# Design review: a minibinder against Geobacteraceae cytochrome c

The target was cytochrome c from Geobacteraceae.

Target sequence: MGAVTLGAALAGCSEESAKTTGSAPPPTASKRGEELFRERCAPCHPDGGNRINPKKTLHARVLADNGIKSAGDIVRVMRKPGPGMTSFDPAAIPDRDATLIAEYVLATFK

Starting binder sequence: SNEEIINKITPLITIFKYWKEKGNMKMFERHYNDMRISDKEFKEMMKMMEEKGEEIFKEYISPKELKEFMKFMRKAHKKKQ

Predicted complex (target, then binder):
């Protein structure tokens, strides 16, 4: 009678299969990612700031406040940005390169 | 709409000034081409800059530089043809 289960709503009984697909490694700043950032992003994001929307910087706290926490989140924004940022379709920046940029951003601007 | 056009011009001005300062206008042309601006959009952007651009973009670019930017936009757009 005294067995109080936490309930499936709070426990990870229906845990996502994310563990079986492996953990994402910490983002790393590659030379390729840095080069692409300088060429494609730095005109508006020098040093991780934002010359057009000054409050929407690339610093980790600001990104997190806007729901942007992973490399995938950053790629999504690059594909479909809000006002004032140009979009980059896969022909302009392929997915692999976009991921390298995103990893550079996450590793570099804290 | 006018807001959508302004939101496309503003980053292009920023990119133009950056690459002009760096001496690499081929990178500006690459950015412009990657935005895939249609002929209709281009004409709307140029019209807005000609009619109201000095007032709208005064925080981003001087009148002299705006005229230069417009020349580089025409050049970049023409190369797409």
């Amino acid at each position: 009678m005294g067995a109080v289960t936490l309930g499936a709503a709070l426990a990870g009984c229906s845990e996502e299969s994310a563990k079986t697909t492996g953990s994402a490694p910490p983002p790393t700043a590659s030379k390729r990612g840095e080069e692409l950032f300088r060429e494609r992003c730095a005109p508006c994001h020098p040093d991780g700031g934002n010359r057009i929307n000054p409050k929407k910087t690339l610093h980790a706290r600001v990104l997190a406040d806007n729901g942007i926490k992973s490399a995938g989140d950053i790629v999504r924004v690059m594909r479909k940005p809000g006002p004032g940022m140009t979009s980059f379709d896969p022909a302009a920046i392929p997915d692999r390169d976009a991921t390298l940029i995103a990893e550079y951003v996450l590793a570099t601007f804290k | 709409s006018n807001e959508e056009i302004i939101n496309k011009i503003t980053p292009l001005i920023t990119i133009f000034k950056y690459w002009k300062e760096k001496g690499n206008m081929k990178m500006f042309e690459r950015h412009y081409n990657d935005m895939r601006i249609s002929d209709k959009e281009f004409k709307e952007m140029m019209k807005m800059m000609e009619e109201k651009g000095e007032e709208i973009f005064k925080e981003y670019i001087s009148p002299k530089e705006l005229k230069e930017f417009m020349k580089f936009m025409r050049k970049a757009h023409k190369k797409k043809q």

All structures were computed, and the effect of each substitution was judged from how a predictive model rated the interface, with nothing measured experimentally.

## Helix 1 and the loop after helix 2

The first mutant combined N7F and W19K in the binder's helix 1, and the calculation strongly disfavored it. N7 had rested on target P83, while W19 had covered target E39 and P43. The mutant could not be placed reliably on the target, so its new contacts were unknown. Losing the broad tryptophan ring was a plausible cause, but the two substitutions could not be separated.

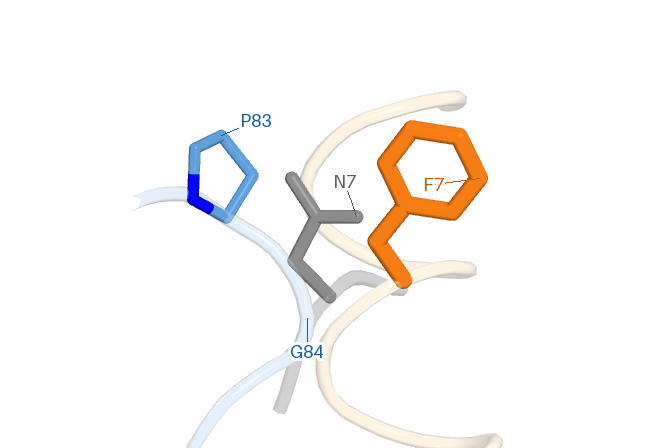
The N7F substitution beside target P83 and G84, with the old side chain in gray, the new one in orange and target residues in blue. These views use one predicted model apiece and draw its polar contacts as dashes; the discussion ignores those that don't recur across predictions.

With I15P and R36K, the modelled interaction became much weaker than for the starting design. Binder I15, in helix 1, had packed against target P43, and R36, in the loop after helix 2, had formed a salt bridge with target D89. Again no dependable complex emerged. Proline can disrupt a helix, and lysine keeps arginine's charge with less reach, so either could have contributed.

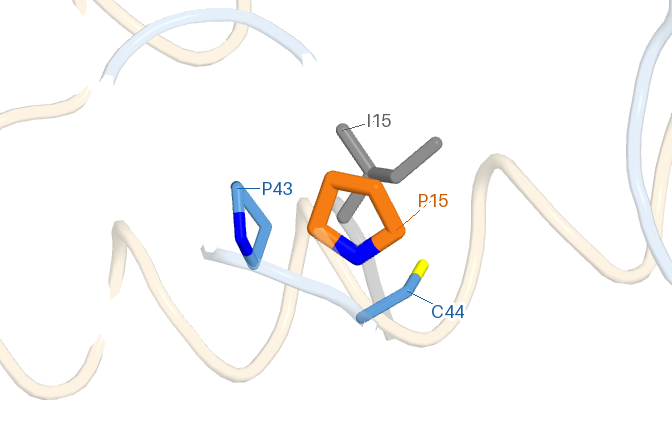
The I15P substitution with target P43 and C44.

R36L on its own was also heavily disfavored. The binder's leucine still lay against target D89, but the salt bridge was gone. A hydrocarbon side chain offers a carboxylate neither an opposite charge nor a hydrogen bond, which suggested that proximity alone was not enough here.

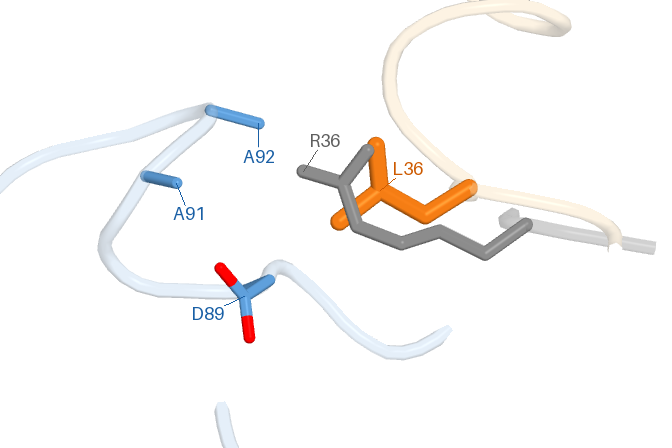
The R36L substitution with target D89, A91 and A92.

Pairing I15Y with W19N made the modelled interaction far weaker. The binder's new tyrosine kept the contact with target P43 and added a hydrogen bond to the backbone of target R40, but the small asparagine found no stable partner. Binder P11, T14 and Y18 also lost their contacts with target T86, R51 and A42, respectively. Helix 1 appeared to sit less snugly, and the new hydrogen bond did not make up for it.

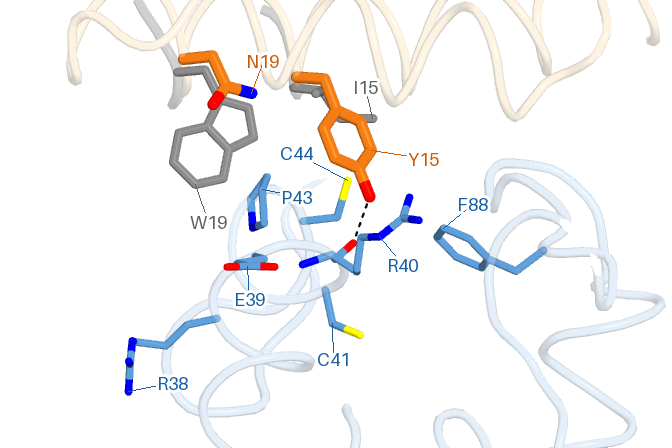
The I15Y and W19N substitutions with target residues including E39, R40 and P43.

## Helix 2 and the target's E39 and R40

The calculation disfavored R30F with D34S by a wide margin. In the binder's helix 2, R30 had sat near the like charge of target R40, while D34 had formed a salt bridge with that arginine and touched target A92. F30 now packed against R40, and S34 hydrogen-bonded to it and made a backbone hydrogen bond with target D89. Binder P11 gained a contact with target G84, but binder Y18 lost target A42. Giving up the salt bridge may have outweighed relief of the repulsion, although neither substitution was tested alone.

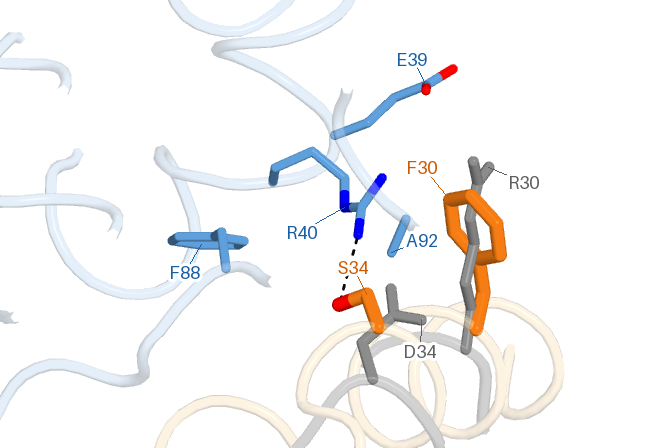
The R30F and D34S substitutions with target E39, R40, F88 and A92.

H31N with Y60R left the modelled interaction essentially unchanged, and the starting design remained the running best. Binder H31 had packed against target R40 and F88, whereas asparagine hydrogen-bonded to the backbone of target E39. In the binder's helix 3, Y60 had only grazed target I52, and arginine brushed target R51 and I52. One kind of contact seemed able to replace another at position 31, unless the two substitutions offset each other.

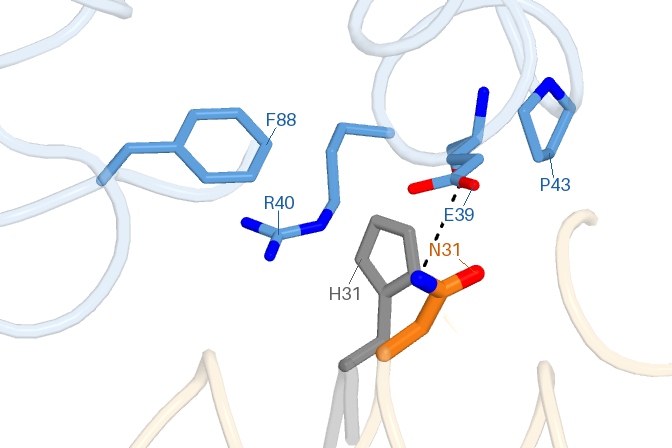
The H31N substitution with target E39, R40, P43 and F88.

A mutant carrying H31E and R36M was sharply disfavored. It removed both the binder histidine that lay on target R40 and F88 and the arginine that paired with target D89, and its binding position was too uncertain to interpret. The result fitted the earlier loss of R36, but left the effect of the glutamate unresolved.

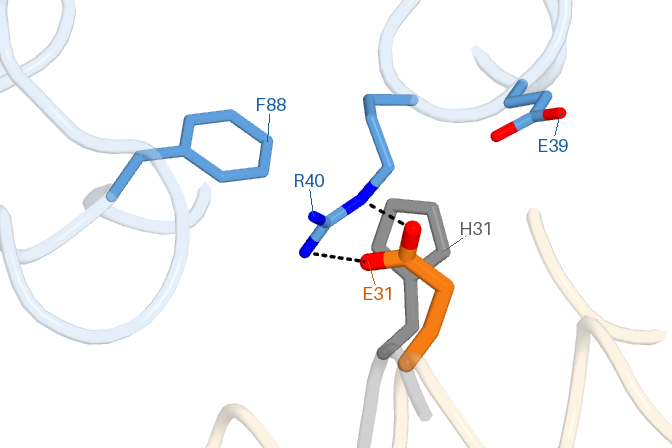
The H31E substitution with target E39, R40 and F88.

M27L strengthened the modelled interaction and became the running best. In the binder's helix 2, methionine had packed against target E39, which the shorter leucine only skimmed. The contacts did not explain the gain. Leucine suits helices and is less flexible than methionine, so it may have helped by steadying the binder.

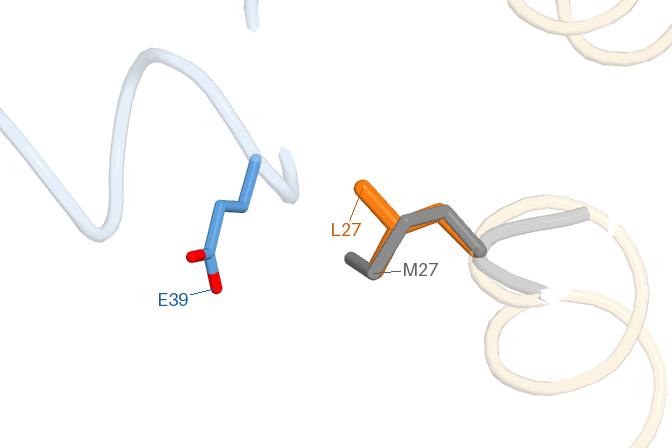
The M27L substitution with target E39.

Added to that design, R30K and R36G were disfavored by the calculation. Binder K30 kept a positive charge near target R40, much as arginine had, while G36 made no lasting contact with the target. The missing salt bridge to target D89 was the likelier cause, although the pair did not isolate it.

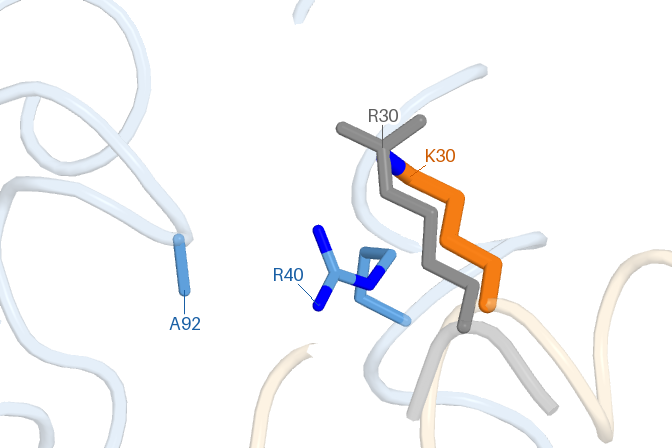
The R30K substitution with target R40 and A92.

## Around the target's P43 and D89

The modelled interaction weakened with I15A. Binder I15 had packed against target P43, which alanine could hardly reach. Binder P11 also lost its contact with target T86, and binder H31 lost target F88. Isoleucine therefore seemed to fill a space that helped seat both helices. The larger tyrosine and the proline tried earlier had come with other substitutions, so they said little about the ideal size.

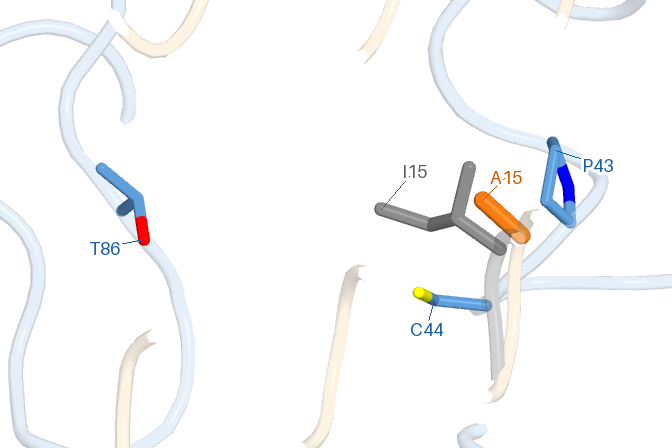
The I15A substitution with target P43, C44 and T86.

Y18W together with W19N was strongly disfavored relative to the running best. These adjacent rings on the binder's helix 1 had covered target E39, A42 and P43, and the mutant yielded no trustworthy arrangement of the two proteins. A tryptophan at position 18 evidently did not compensate for removing the one at 19, though its effect alone remained unknown.

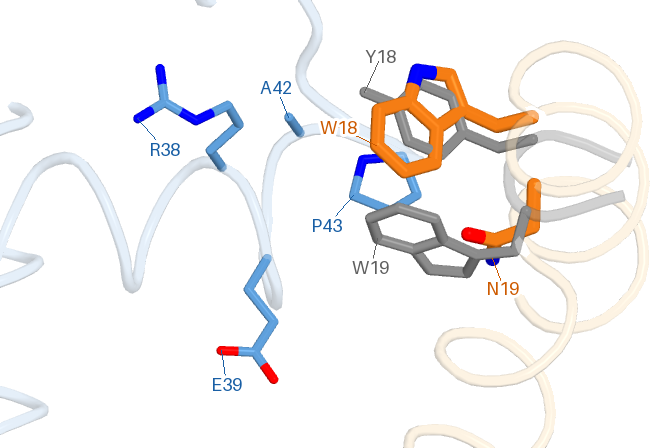
The Y18W and W19N substitutions with target R38, E39, A42 and P43.

R36Y gave a weaker modelled interaction. Like leucine before it, the binder's tyrosine lay against target D89 without replacing the salt bridge. The penalty was milder than for leucine, although the parent design differed. Both single substitutions pointed to the value of arginine's charged group.

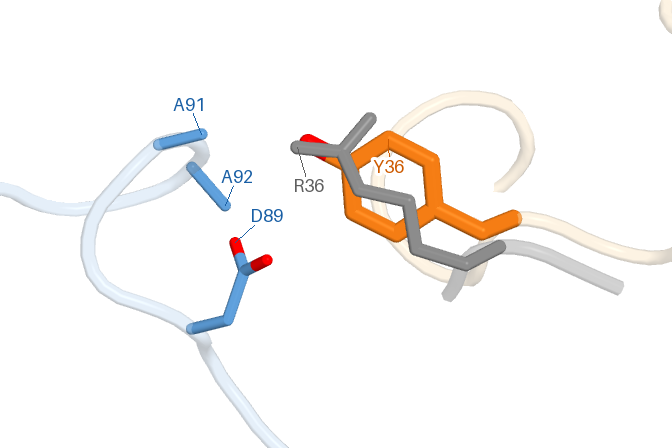
The R36Y substitution with target D89, A91 and A92.

The combination of P11S and W19V was disfavored by a large margin. In the running best, binder P11 had nestled against target G84 and T86, and W19 against target E39 and P43. Both substitutions removed a ring from helix 1, and the prediction gave no credible placement. The share due to serine could not be determined.

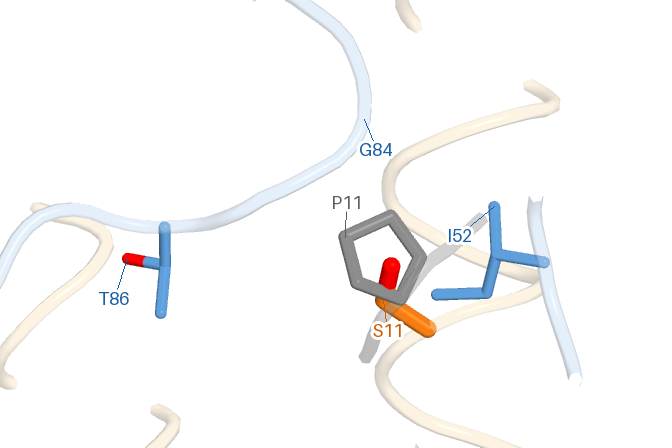
The P11S substitution with target I52, G84 and T86.

W19L alone made the modelled interaction much weaker. The binder's leucine held no consistent contact where tryptophan had spanned target E39 and P43. Contacts along helix 2 changed too: binder H31 left target T86 and F88 for target R40 and the E39 backbone, and binder L27 settled onto E39. This mutant isolated position 19 and agreed with the lysine, asparagine and valine mutants. Hydrophobicity alone seemed insufficient, and the large, flat ring was probably needed to lie across the target's proline.

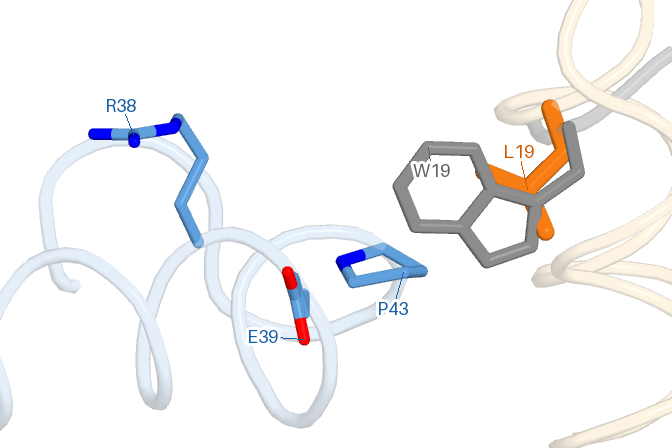
The W19L substitution with target R38, E39 and P43.

## The target's loops and the edges of the interface

T14V with M35Q was favored by the calculation and became the running best, retaining M27L. In the binder's helix 1, valine kept threonine's contacts with target C44, R51 and I52 while swapping a hydroxyl for a methyl, which may have suited that partly nonpolar patch. In helix 2, glutamine kept methionine's packing on target T86 and added a hydrogen bond to the backbone of target S87. Binder P11 also picked up a contact with target I52. Either substitution, or both, could have produced the gain.

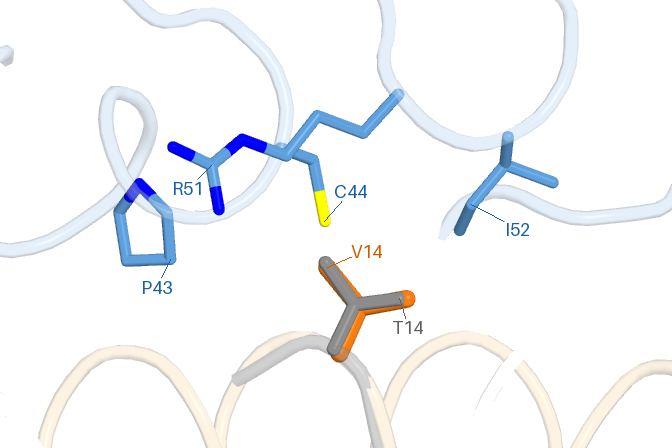
The T14V substitution with target P43, C44, R51 and I52.

With Q35R, the modelled interaction got weaker. The binder's arginine packed against target T86 and hydrogen-bonded to it, but the bond to the target's S87 backbone disappeared. Binder H31 lost its own hydrogen bond to T86 and turned to target E39 and R40, while binder P11 and I15 lost target G84 and C44, respectively. The longer side chain may have competed with H31 and disturbed the surrounding fit.

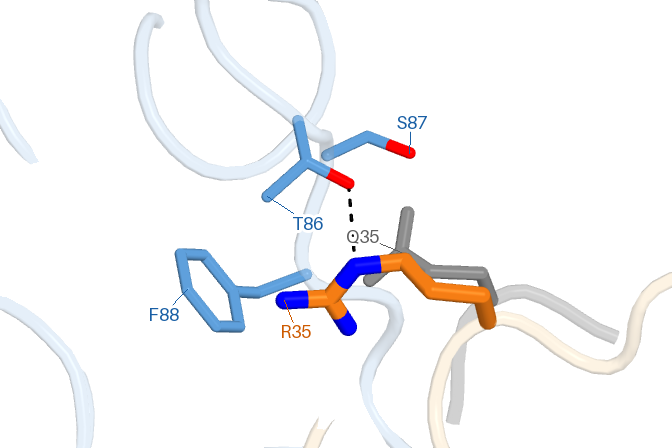
The Q35R substitution with target T86, S87 and F88.

R30Q was neither favored nor disfavored, and was not kept. In the running best, binder R30 had formed a salt bridge with target E39 while remaining close to the positive target R40. Glutamine made only a marginal contact with R40. Attraction and repulsion were removed together and may have roughly cancelled.

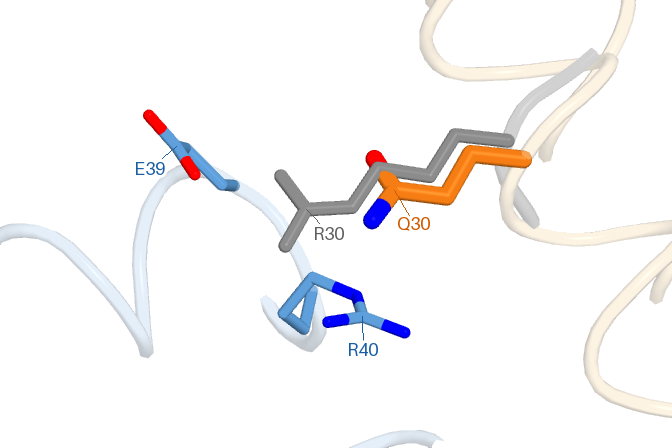
The R30Q substitution with target E39 and R40.

For N7Q, the modelled interaction stayed about the same, so the running best stood. The binder's glutamine kept the contact with target P83 and reached the backbone of target G84 with a hydrogen bond, while the salt bridge between binder R30 and target E39 was lost. An extra hydrogen bond near the end of helix 1 brought no net benefit, perhaps because water could satisfy the same groups.

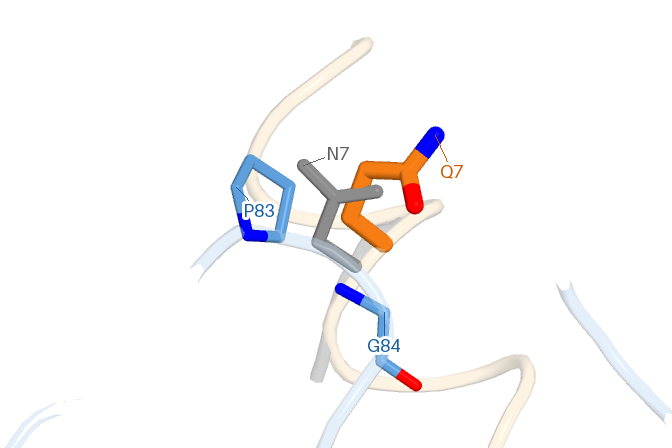
The N7Q substitution with target P83 and G84.

## What the predictions favored at this site

The best design overall carried T14V, M27L and M35Q. Its modelled interaction was far stronger than that of the starting design, and its interface was predicted with confidence.

Final binder sequence: SNEEIINKITPLIVIFKYWKEKGNMKLFERHYNDQRISDKEFKEMMKMMEEKGEEIFKEYISPKELKEFMKFMRKAHKKKQ

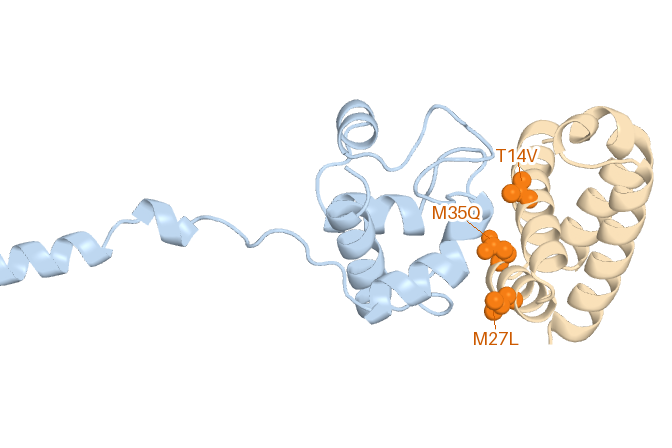
The final complex, with the target in pale blue, the binder in pale orange and the side chains that differ from the start as orange spheres.

The predictions favored a broad, largely nonpolar face on the binder's helix 1, centered on target P43. Single substitutions supported a large aromatic ring at binder position 19 and a substantial hydrophobic side chain at 15. Binder Y18, V14, P11 and T10 extended this face over target A42, C44, R51, I52, G84 and T86, although their individual contributions were not established.

On helix 2 and the following loop, the calculation favored specific polar partners. Binder R36 opposite target D89 had the clearest support, while the case for binder D34 opposite target R40 rested on a double mutant. At binder position 35, glutamine reached the target's S87 backbone and was preferred to arginine, with binder H31 hydrogen-bonded to target T86 nearby. Leucine was preferred to methionine at binder position 27 despite making little contact, and positions 7 and 30 both tolerated glutamine.

The changes to avoid, according to these predictions, were shrinking binder W19 or I15, replacing R36 with an uncharged residue, and putting arginine at position 35. New hydrogen bonds did not compensate in mutants that also gave up established packing or the salt bridge to target R40.